A Nanobody Against a TetR-Type Protein

The target was the HTH tetR-type domain-containing protein from Enterobacterales.

Target sequence: MGLSELLTTAGVPKGSFYHYFRSKEAFGEAMLQRYFEHYDVEMQALFADNNSDARHQLLSYYAQAISYHCRSECHNSCLAVKLSAEVSDLSEPMRHALEIGSAQVIGRLQNAIERGIAEGSLAVAMSPATTAETLYALWLGASLRAKIRRSVAPLTSALESIELLLRPPQP

Starting nanobody, numbered sequentially along the chain: EVQLVESGGGLVQPGRSLTLSCAASGSISSLSLMGWYRQAPGKQRELVAAIRGTSGAYADSVKGRFTISRDNAKNSIYLQMNSLRPEDTALYYCARSEDVLFGDKYWGQGTQVTVSS

Folding the sequences together gives this model.
């Protein structure tokens, strides 16, 4: 991923870059930290809706991700997908930002699963922590497959699997 | 095409309050994620608050002081900013996302808030 693509993804004008950052790696780290901070607030807004249960919210989260892929003709994917393999070997500060940011996302998924269990809106066969990790990893792989195939089919299949992992409430 | 127009910025003393408004030219779905962002000189743009339907969420730096709200009849969202601090000084932008977490954002031109003694 080149500097221009990073700047476009982060919404930073190219002329501003060298006024604020010592290197491309320092900029990439800051961009990722900001990206995950924004993602975290947006996830809070998504899961704060007290008119729907946690299972519905989790499934809606993934269904909306599929809709985004369709409108982008499967060319766009989340920043975490684009960067995960590429930067992990190339930049320790960016690897660390991805590690912390992905753990925050997984933590939000885990909290939603725990709430669903407590309120009786879903059940899981694995621990909430393992389920959250599995959802994250599954979606990451499906997103990469969707990008490679230029097709939402891997994401549709992943959503079906998520529906099975997040069992409906038992009578 | 949706246009967003922010208003309500100004110069205020620390500890005081302001309400920012963002009017949209087109209908805002209750399922759209709307948000307020800010950018101080020398800093990256940061998300301050987001709302979907009636549920708001906040960055840690403003939690307890700022409240985001929505009025669908007026096609508007608001940011009530209480207990303002000098570090809240920034250009504040309204944004709309086509999807909650994944879509492109549409931005207004911003309204300046300056908090100074």
């Amino acid at each position: 991923m080149g500097l221009s693509e990073l700047l476009t993804t982060a919404g930073v004008p190219k002329g501003s870059f060298y006024h604020y950052f010592r290197s491309k790696e320092a900029f990439g780290e800051a961009m990722l930290q900001r990206y995950f901070e924004h993602y975290d607030v947006e996830m809070q807004a998504l899961f704060a809706d007290n008119n729907s249960d946690a299972r519905h919210q989790l499934l809606s989260y993934y269904a909306q991700a599929i809709s985004y892929h369709c409108r982008s003709e499967c060319h766009n994917s989340c920043l975490a997908v684009k960067l995960s393999a590429e930067v992990s070997d190339l930049s320790e500060p960016m690897r660390h930002a991805l590690e912390i940011g992905s753990a925050q996302v997984i933590g939000r998924l885990q909290n939603a699963i725990e709430r669903g269990i407590a309120e009786g809106s879903l059940a899981v066969a694995m621990s909430p922590a393992t389920t959250a990790e599995t959802l994250y990893a599954l979606w990451l792989g499906a997103s990469l497959r969707a990008k490679i195939r230029r097709s939402v089919a891997p994401l549709t299949s992943a959503l079906e699997s998520i529906e099975l992992l997040l069992r409906p409430p038992q009578p | 095409e949706v246009q967003l127009v922010e208003s309500g910025g100004g110069l205020v003393q620390p500890g005081r309050s302001l309400t920012l408004s963002c009017a949209a030219s087109g209908s805002i779905s209750s399922l759209s994620l709307m948000g307020w962002y800010r950018q101080a000189p020398g800093k990256q743009r940061e998300l301050v608050a987001a709302i979907r339907g009636t549920s708001g969420a906040y960055a840690d730096s403003v939690k307890g002081r700022f409240t985001i709200s929505r009025d669908n009849a007026k096609n508007s969202i608001y940011l009530q900013m209480n207990s303002l601090r000098p570090e809240d000084t920034a250009l504040y932008y309204c944004a709309r996302s086509e999807d909650v977490l994944f879509g492109d954002k549409y931005w207004g031109q911003g309204t300046q808030v300056t908090v100074s003694s």

Every structure and every effect on binding described here was predicted by computation, not measured.

1. The first mutant changed the binder's Ala50 to Phe in CDR2 and Leu101 to Ser in CDR3, and was disfavored by the calculation relative to its parent, the starting design. Leu101 had lain against the target's Tyr39, Glu42, Met43 and Tyr61, while Ala50 grazed its Val41 and Ala45. No reliable pose emerged, and the cause could have been added bulk at 50, lost nonpolar surface at 101, or both.

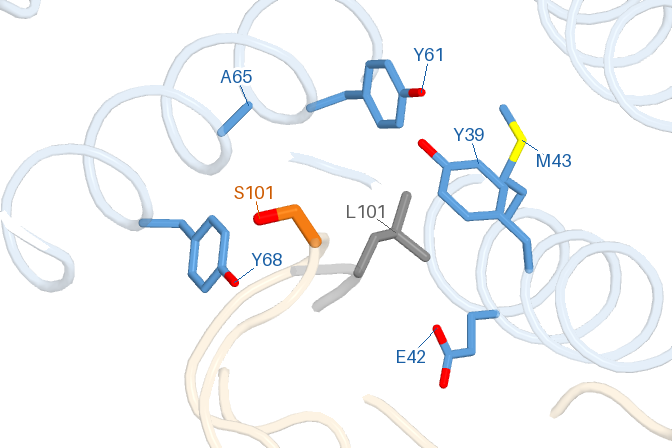
Leu101 to Ser laid onto the parent's pose, with the old side chain gray, the new one orange and target residues, including Tyr39, Met43 and Tyr61, blue. Each close-up shows one of several predicted models, with close polar atoms joined by dashes; the text goes by what most predictions agree on, which may be fewer bonds.

2. Changing Ala57 to Gln in CDR2 had a negative predicted effect. The alanine had rested on a target helix at Val41, Gln44 and Ala45, and the mutant could not be placed with confidence. A surface close enough to meet a methyl group probably left little room for a long polar side chain.

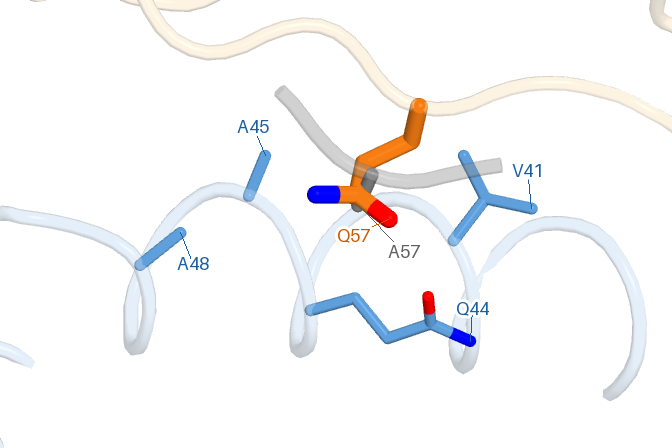
Ala57 to Gln beside the target's Val41, Gln44, Ala45 and Ala48.

3. Leu101 to Tyr was disfavored by the calculation. Where leucine had fitted among the target's Tyr39, Glu42, Met43 and Tyr61, tyrosine gave no dependable complex. Its rigid ring may have been too large, or its hydroxyl costly to bury.

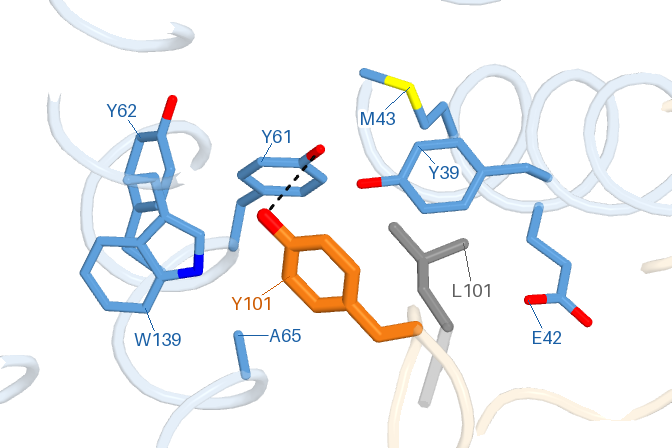
Leu101 to Tyr among target residues including Tyr39, Met43, Tyr61 and Trp139.

4. For Leu101 to Phe, the predicted effect was negative, and the binding geometry was again uncertain. Since phenylalanine lacks the hydroxyl, ring size or shape became the likelier obstacle near the target's Tyr39 and Tyr61. Aromatic surroundings do not necessarily have space for another ring.

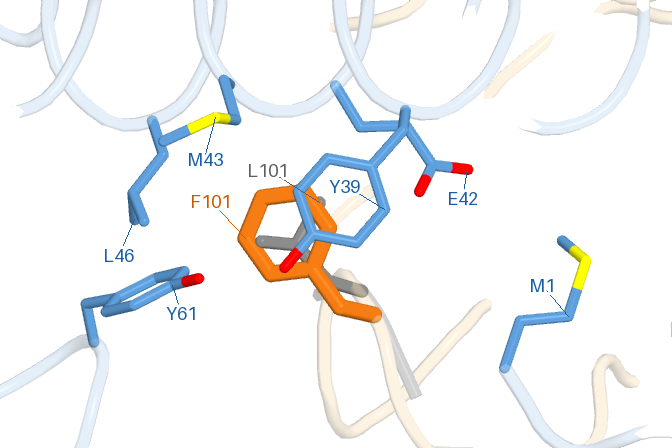
Leu101 to Phe with the target's Tyr39, Glu42, Met43, Leu46 and Tyr61.

5. The change of Ala59 to Gln in CDR2 was disfavored, leaving the starting design as the parent. Ala59 had only brushed the target's Val41, and the mutant had no trustworthy pose. So light a contact did not readily explain the result.

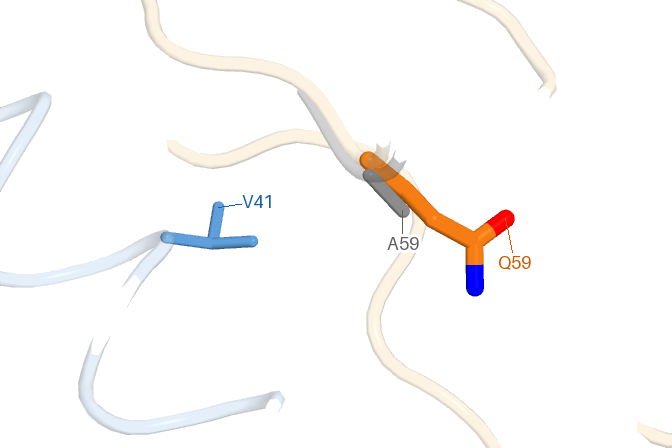
Ala59 to Gln near the target's Val41.

6. Phe102 to Tyr in CDR3 was strongly favored by the calculation, and this mutant became the parent. Tyrosine kept the contacts with the target's Ala65 and Tyr68 and also reached its His69, Asn76 and Ser77, although a backbone hydrogen bond to Tyr68 disappeared. A hydroxyl plausibly suited that more polar patch. Nearby, binder Val100 gained contact with target Tyr39 and Glu42, while binder Asp99 lost its salt bridge to target Arg71, suggesting that the whole loop had resettled.

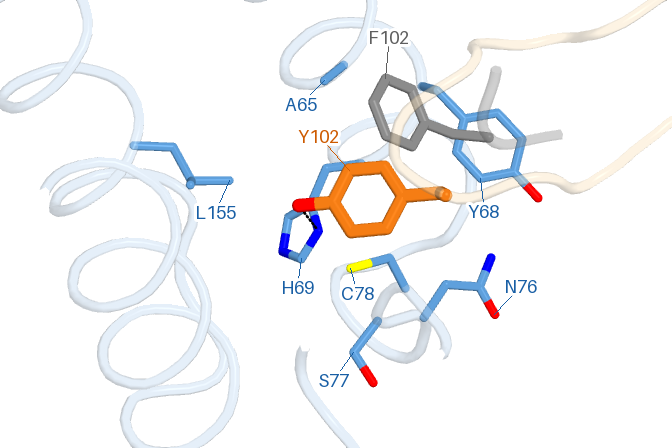
Phe102 to Tyr with the target's Ala65, Tyr68, His69, Asn76 and Ser77.

7. Changing Asp99 to Tyr in CDR3 had an essentially neutral predicted effect, and the parent was kept. Aspartate had touched the target's Gln64, Ala65 and Tyr68; tyrosine instead met its Ser67 and hydrogen-bonded to its Arg71. Binder Arg52 gained a salt bridge to target Asp49, but binder Tyr37 lost its hydrogen bond to target Glu42. Gains and losses apparently canceled.

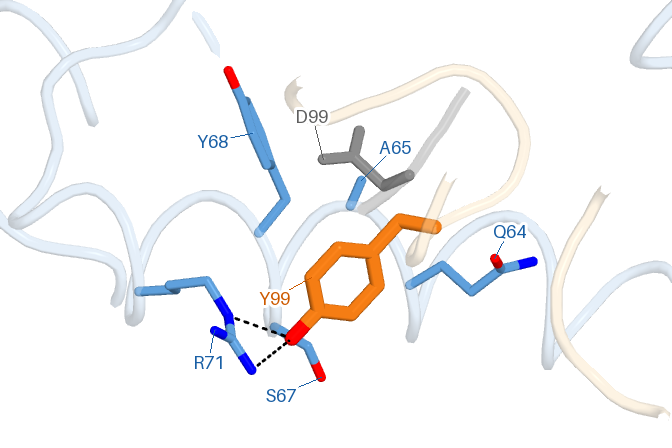
Asp99 to Tyr beside the target's Gln64, Ala65, Ser67, Tyr68 and Arg71.

8. Glu98 to Ser together with Asp99 to Gln, both in CDR3, was neither favored nor disfavored, and was not carried forward. Glu98 had leaned on the target's Tyr68 and formed a salt bridge with its Arg71, whereas serine made no lasting contact. Gln99 hydrogen-bonded to the backbone of target Gln64. The binder shifted, and new interactions, including one between its Arg52 and target Asp49, may have compensated for the lost charge pair.

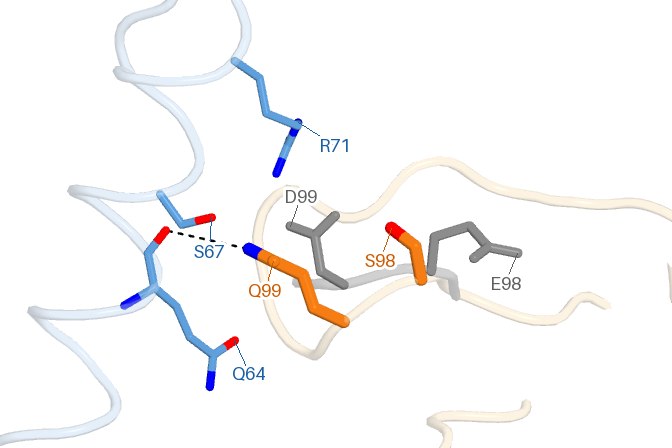
Glu98 to Ser and Asp99 to Gln near target Gln64, Ser67 and Arg71, with the parent laid onto the new pose.

9. The predicted effect of Tyr58 to Leu in CDR2 with Asp104 to Phe in CDR3 was strongly negative. Tyr58 had scarcely reached the target's Val41, but Asp104 had hydrogen-bonded to its Tyr68 and Asn76. No convincing complex remained. Losing the carboxylate offered a plausible explanation, since a phenyl ring cannot replace its polar interactions, but the changes were not tested separately.

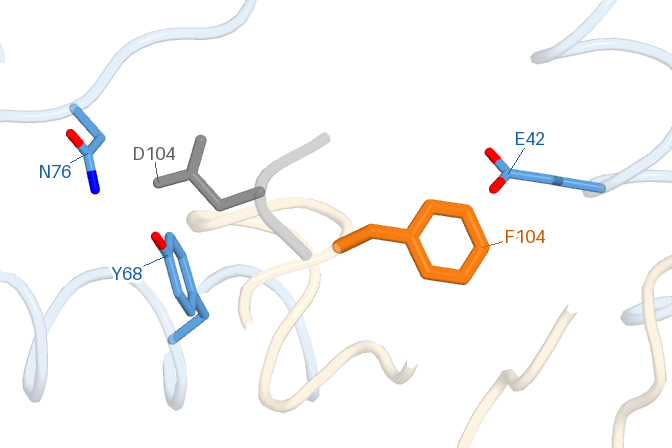
Asp104 to Phe laid onto the parent's pose, near target Glu42, Tyr68 and Asn76.

10. The calculation strongly disfavored Leu101 to Asp. In this parent, leucine sat among the target's Tyr61, Tyr62, Ala65 and Trp139, whereas the mutant could not be reliably positioned. Stripping water from a charged group to place it in such a nonpolar pocket was probably too costly.

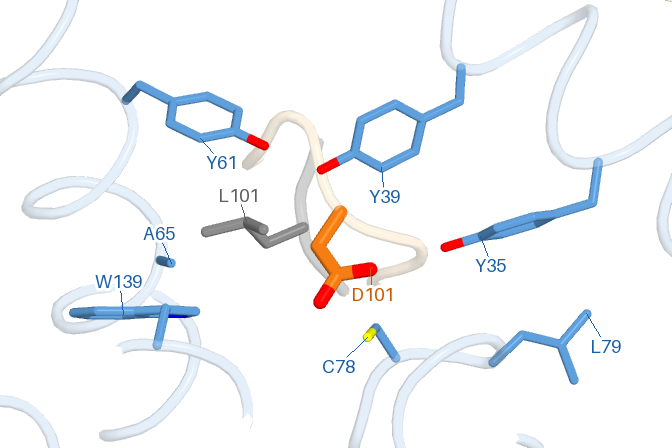
Leu101 to Asp laid onto the parent's pose, amid target residues including Tyr61, Ala65 and Trp139.

11. A mutant combining Leu33 to Asp in CDR1 with Ala50 to Val in CDR2 was strongly disfavored. Both original residues had lain against the target's Glu42, and their replacement left the pose unresolved. Aspartate may have repelled that glutamate, and branched valine may have crowded it; their contributions could not be separated.

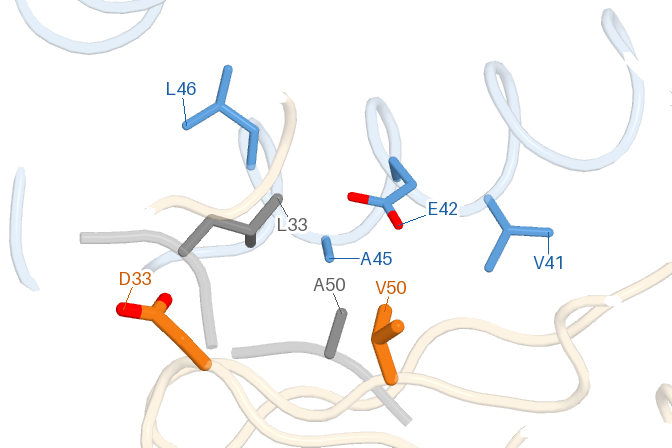
Leu33 to Asp and Ala50 to Val by the target's Val41, Glu42, Ala45 and Leu46.

12. Leu101 to Ala had a positive predicted effect and was carried into the parent. The residue left the target's Tyr61, Tyr62, Ala65 and Trp139 for its Tyr39 and Cys78, and formed a backbone hydrogen bond to its Tyr35. A smaller side chain, still nonpolar, perhaps let the main chain approach more closely.

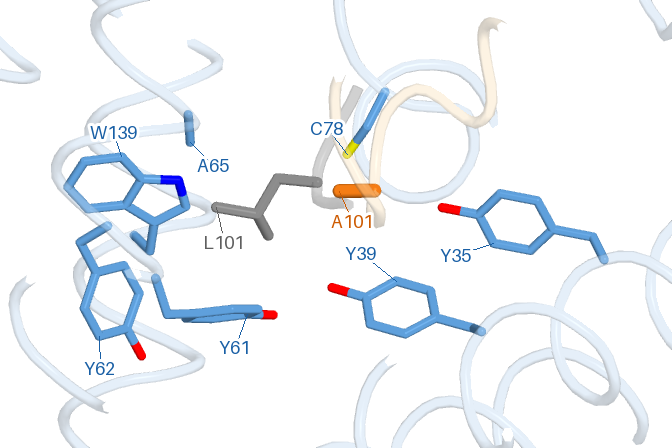
Leu101 to Ala with target residues including Tyr35, Tyr39, Tyr61 and Cys78.

13. Ser32 to Ile in CDR1, made together with Ala101 to Pro, was favored by the calculation, and both changes were retained. Neither residue at 32 touched the target consistently. Proline gave up alanine's backbone hydrogen bond but nestled against the target's Tyr39, Met43, Leu46 and Tyr61, while binder Arg52 gained a salt bridge to target Asp49. The compact ring may have fitted this hydrophobic patch and stiffened the loop, although an indirect contribution from Ile32 could not be excluded.

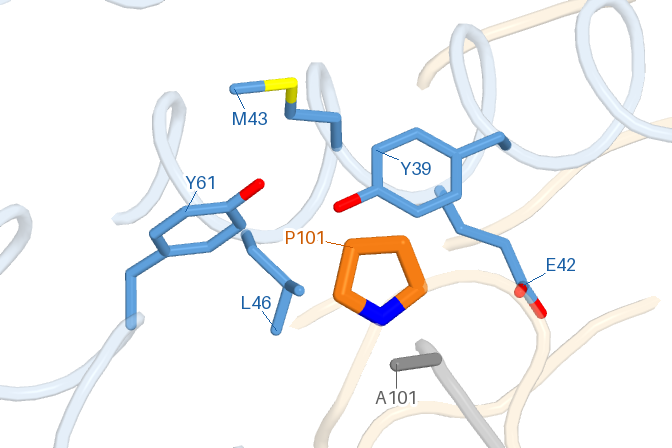
Ala101 to Pro among target Tyr39, Met43, Leu46 and Tyr61, with the former parent laid onto the new pose.

14. For Pro101 to Leu, the predicted effect was large and negative. Leucine kept contact with the target's Tyr39 and Tyr61 but not its Met43 or Leu46. The binder moved, losing the Arg52 salt bridge and the contacts of its Val100 with target Gln64 and Tyr68. With Ile32 held constant, this mutant isolated a preference for proline over leucine, though not over alanine.

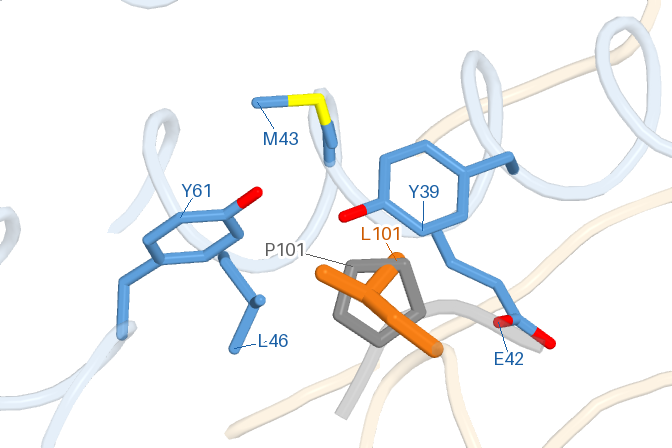
Pro101 to Leu with the target's Tyr39, Glu42, Met43, Leu46 and Tyr61.

15. Asp99 to Phe was strongly disfavored by the calculation. Aspartate had only skimmed the target's Leu46 and Gln64, and the ring added merely a glancing contact with its Tyr39. Meanwhile, binder Leu33, Arg52 and Pro101 lost their respective interactions with target Leu46, Asp49 and Met43. Because tyrosine had been tolerated here in an earlier parent, the cost of a ring probably depended on how the loop was seated.

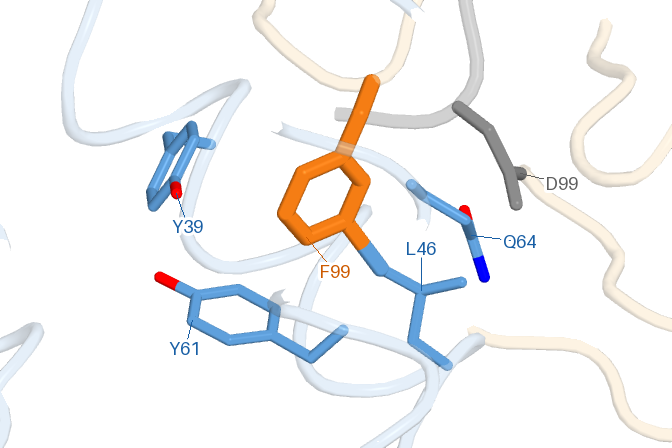
Asp99 to Phe near target Tyr39, Leu46, Tyr61 and Gln64, with the parent laid onto the new pose.

16. Changing Glu98 to Arg had a strongly negative predicted effect. The salt bridge with the target's Arg71 gave way to a close approach of positive charges. Binder Asp99 took over that bridge, but binder Asp104 lost its hydrogen bonds to target Tyr68. Since serine had been tolerated at 98 in mutant 8, repulsion or bulk seemed a likelier cause than loss of the glutamate alone.

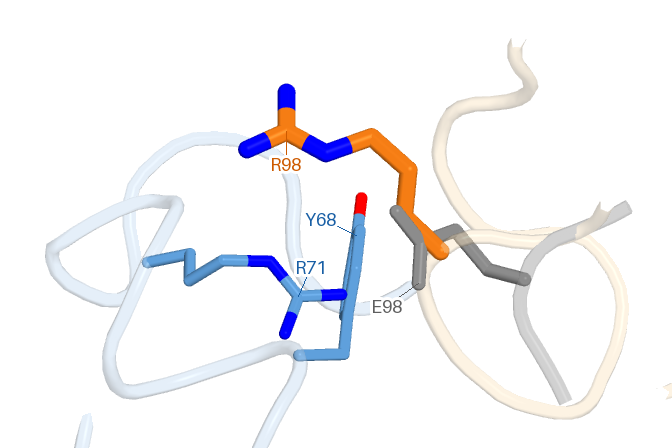
Glu98 to Arg beside the target's Tyr68 and Arg71.

The best design overall was mutant 13, which differed from the start by Ser32 to Ile, Leu101 to Pro and Phe102 to Tyr. The calculation strongly favored it over the starting nanobody, and its interface was predicted with confidence.

Final sequence: EVQLVESGGGLVQPGRSLTLSCAASGSISSLILMGWYRQAPGKQRELVAAIRGTSGAYADSVKGRFTISRDNAKNSIYLQMNSLRPEDTALYYCARSEDVPYGDKYWGQGTQVTVSS

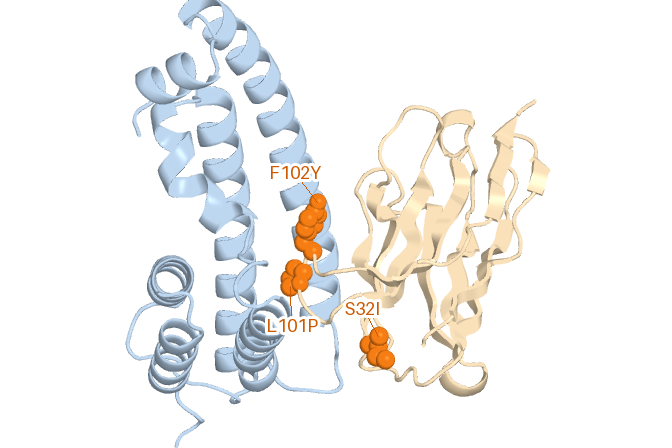
The final complex, with the target pale blue, the binder pale orange and side chains that differ from the start as orange spheres.

Against this target, the predictions favored a compact nonpolar residue at binder position 101, with proline meeting the target's Tyr39, Met43, Leu46 and Tyr61. They favored tyrosine at 102, which in the final model had moved beside target Tyr35 and His38. On either side, binder Glu98, Val100 and Asp104 gathered around target Tyr68, with Glu98 also pairing with target Arg71.

The favored design also surrounded target Glu42 with a hydrogen bond from binder Tyr37, a salt bridge from Lys105, and the nonpolar side chains of Leu33, Leu47 and Ala50. It kept a small alanine at 57 against the same target helix, and a positive Arg52 opposite target Asp49. The predictions argued against aromatic or acidic residues at 101, glutamine at 57 or 59, arginine at 98 and, in the final design, phenylalanine at 99. Larger residues at 50, aspartate at 33, leucine at 58, serine at 101 and phenylalanine at 104 were also suspect, but were disfavored only as parts of double changes.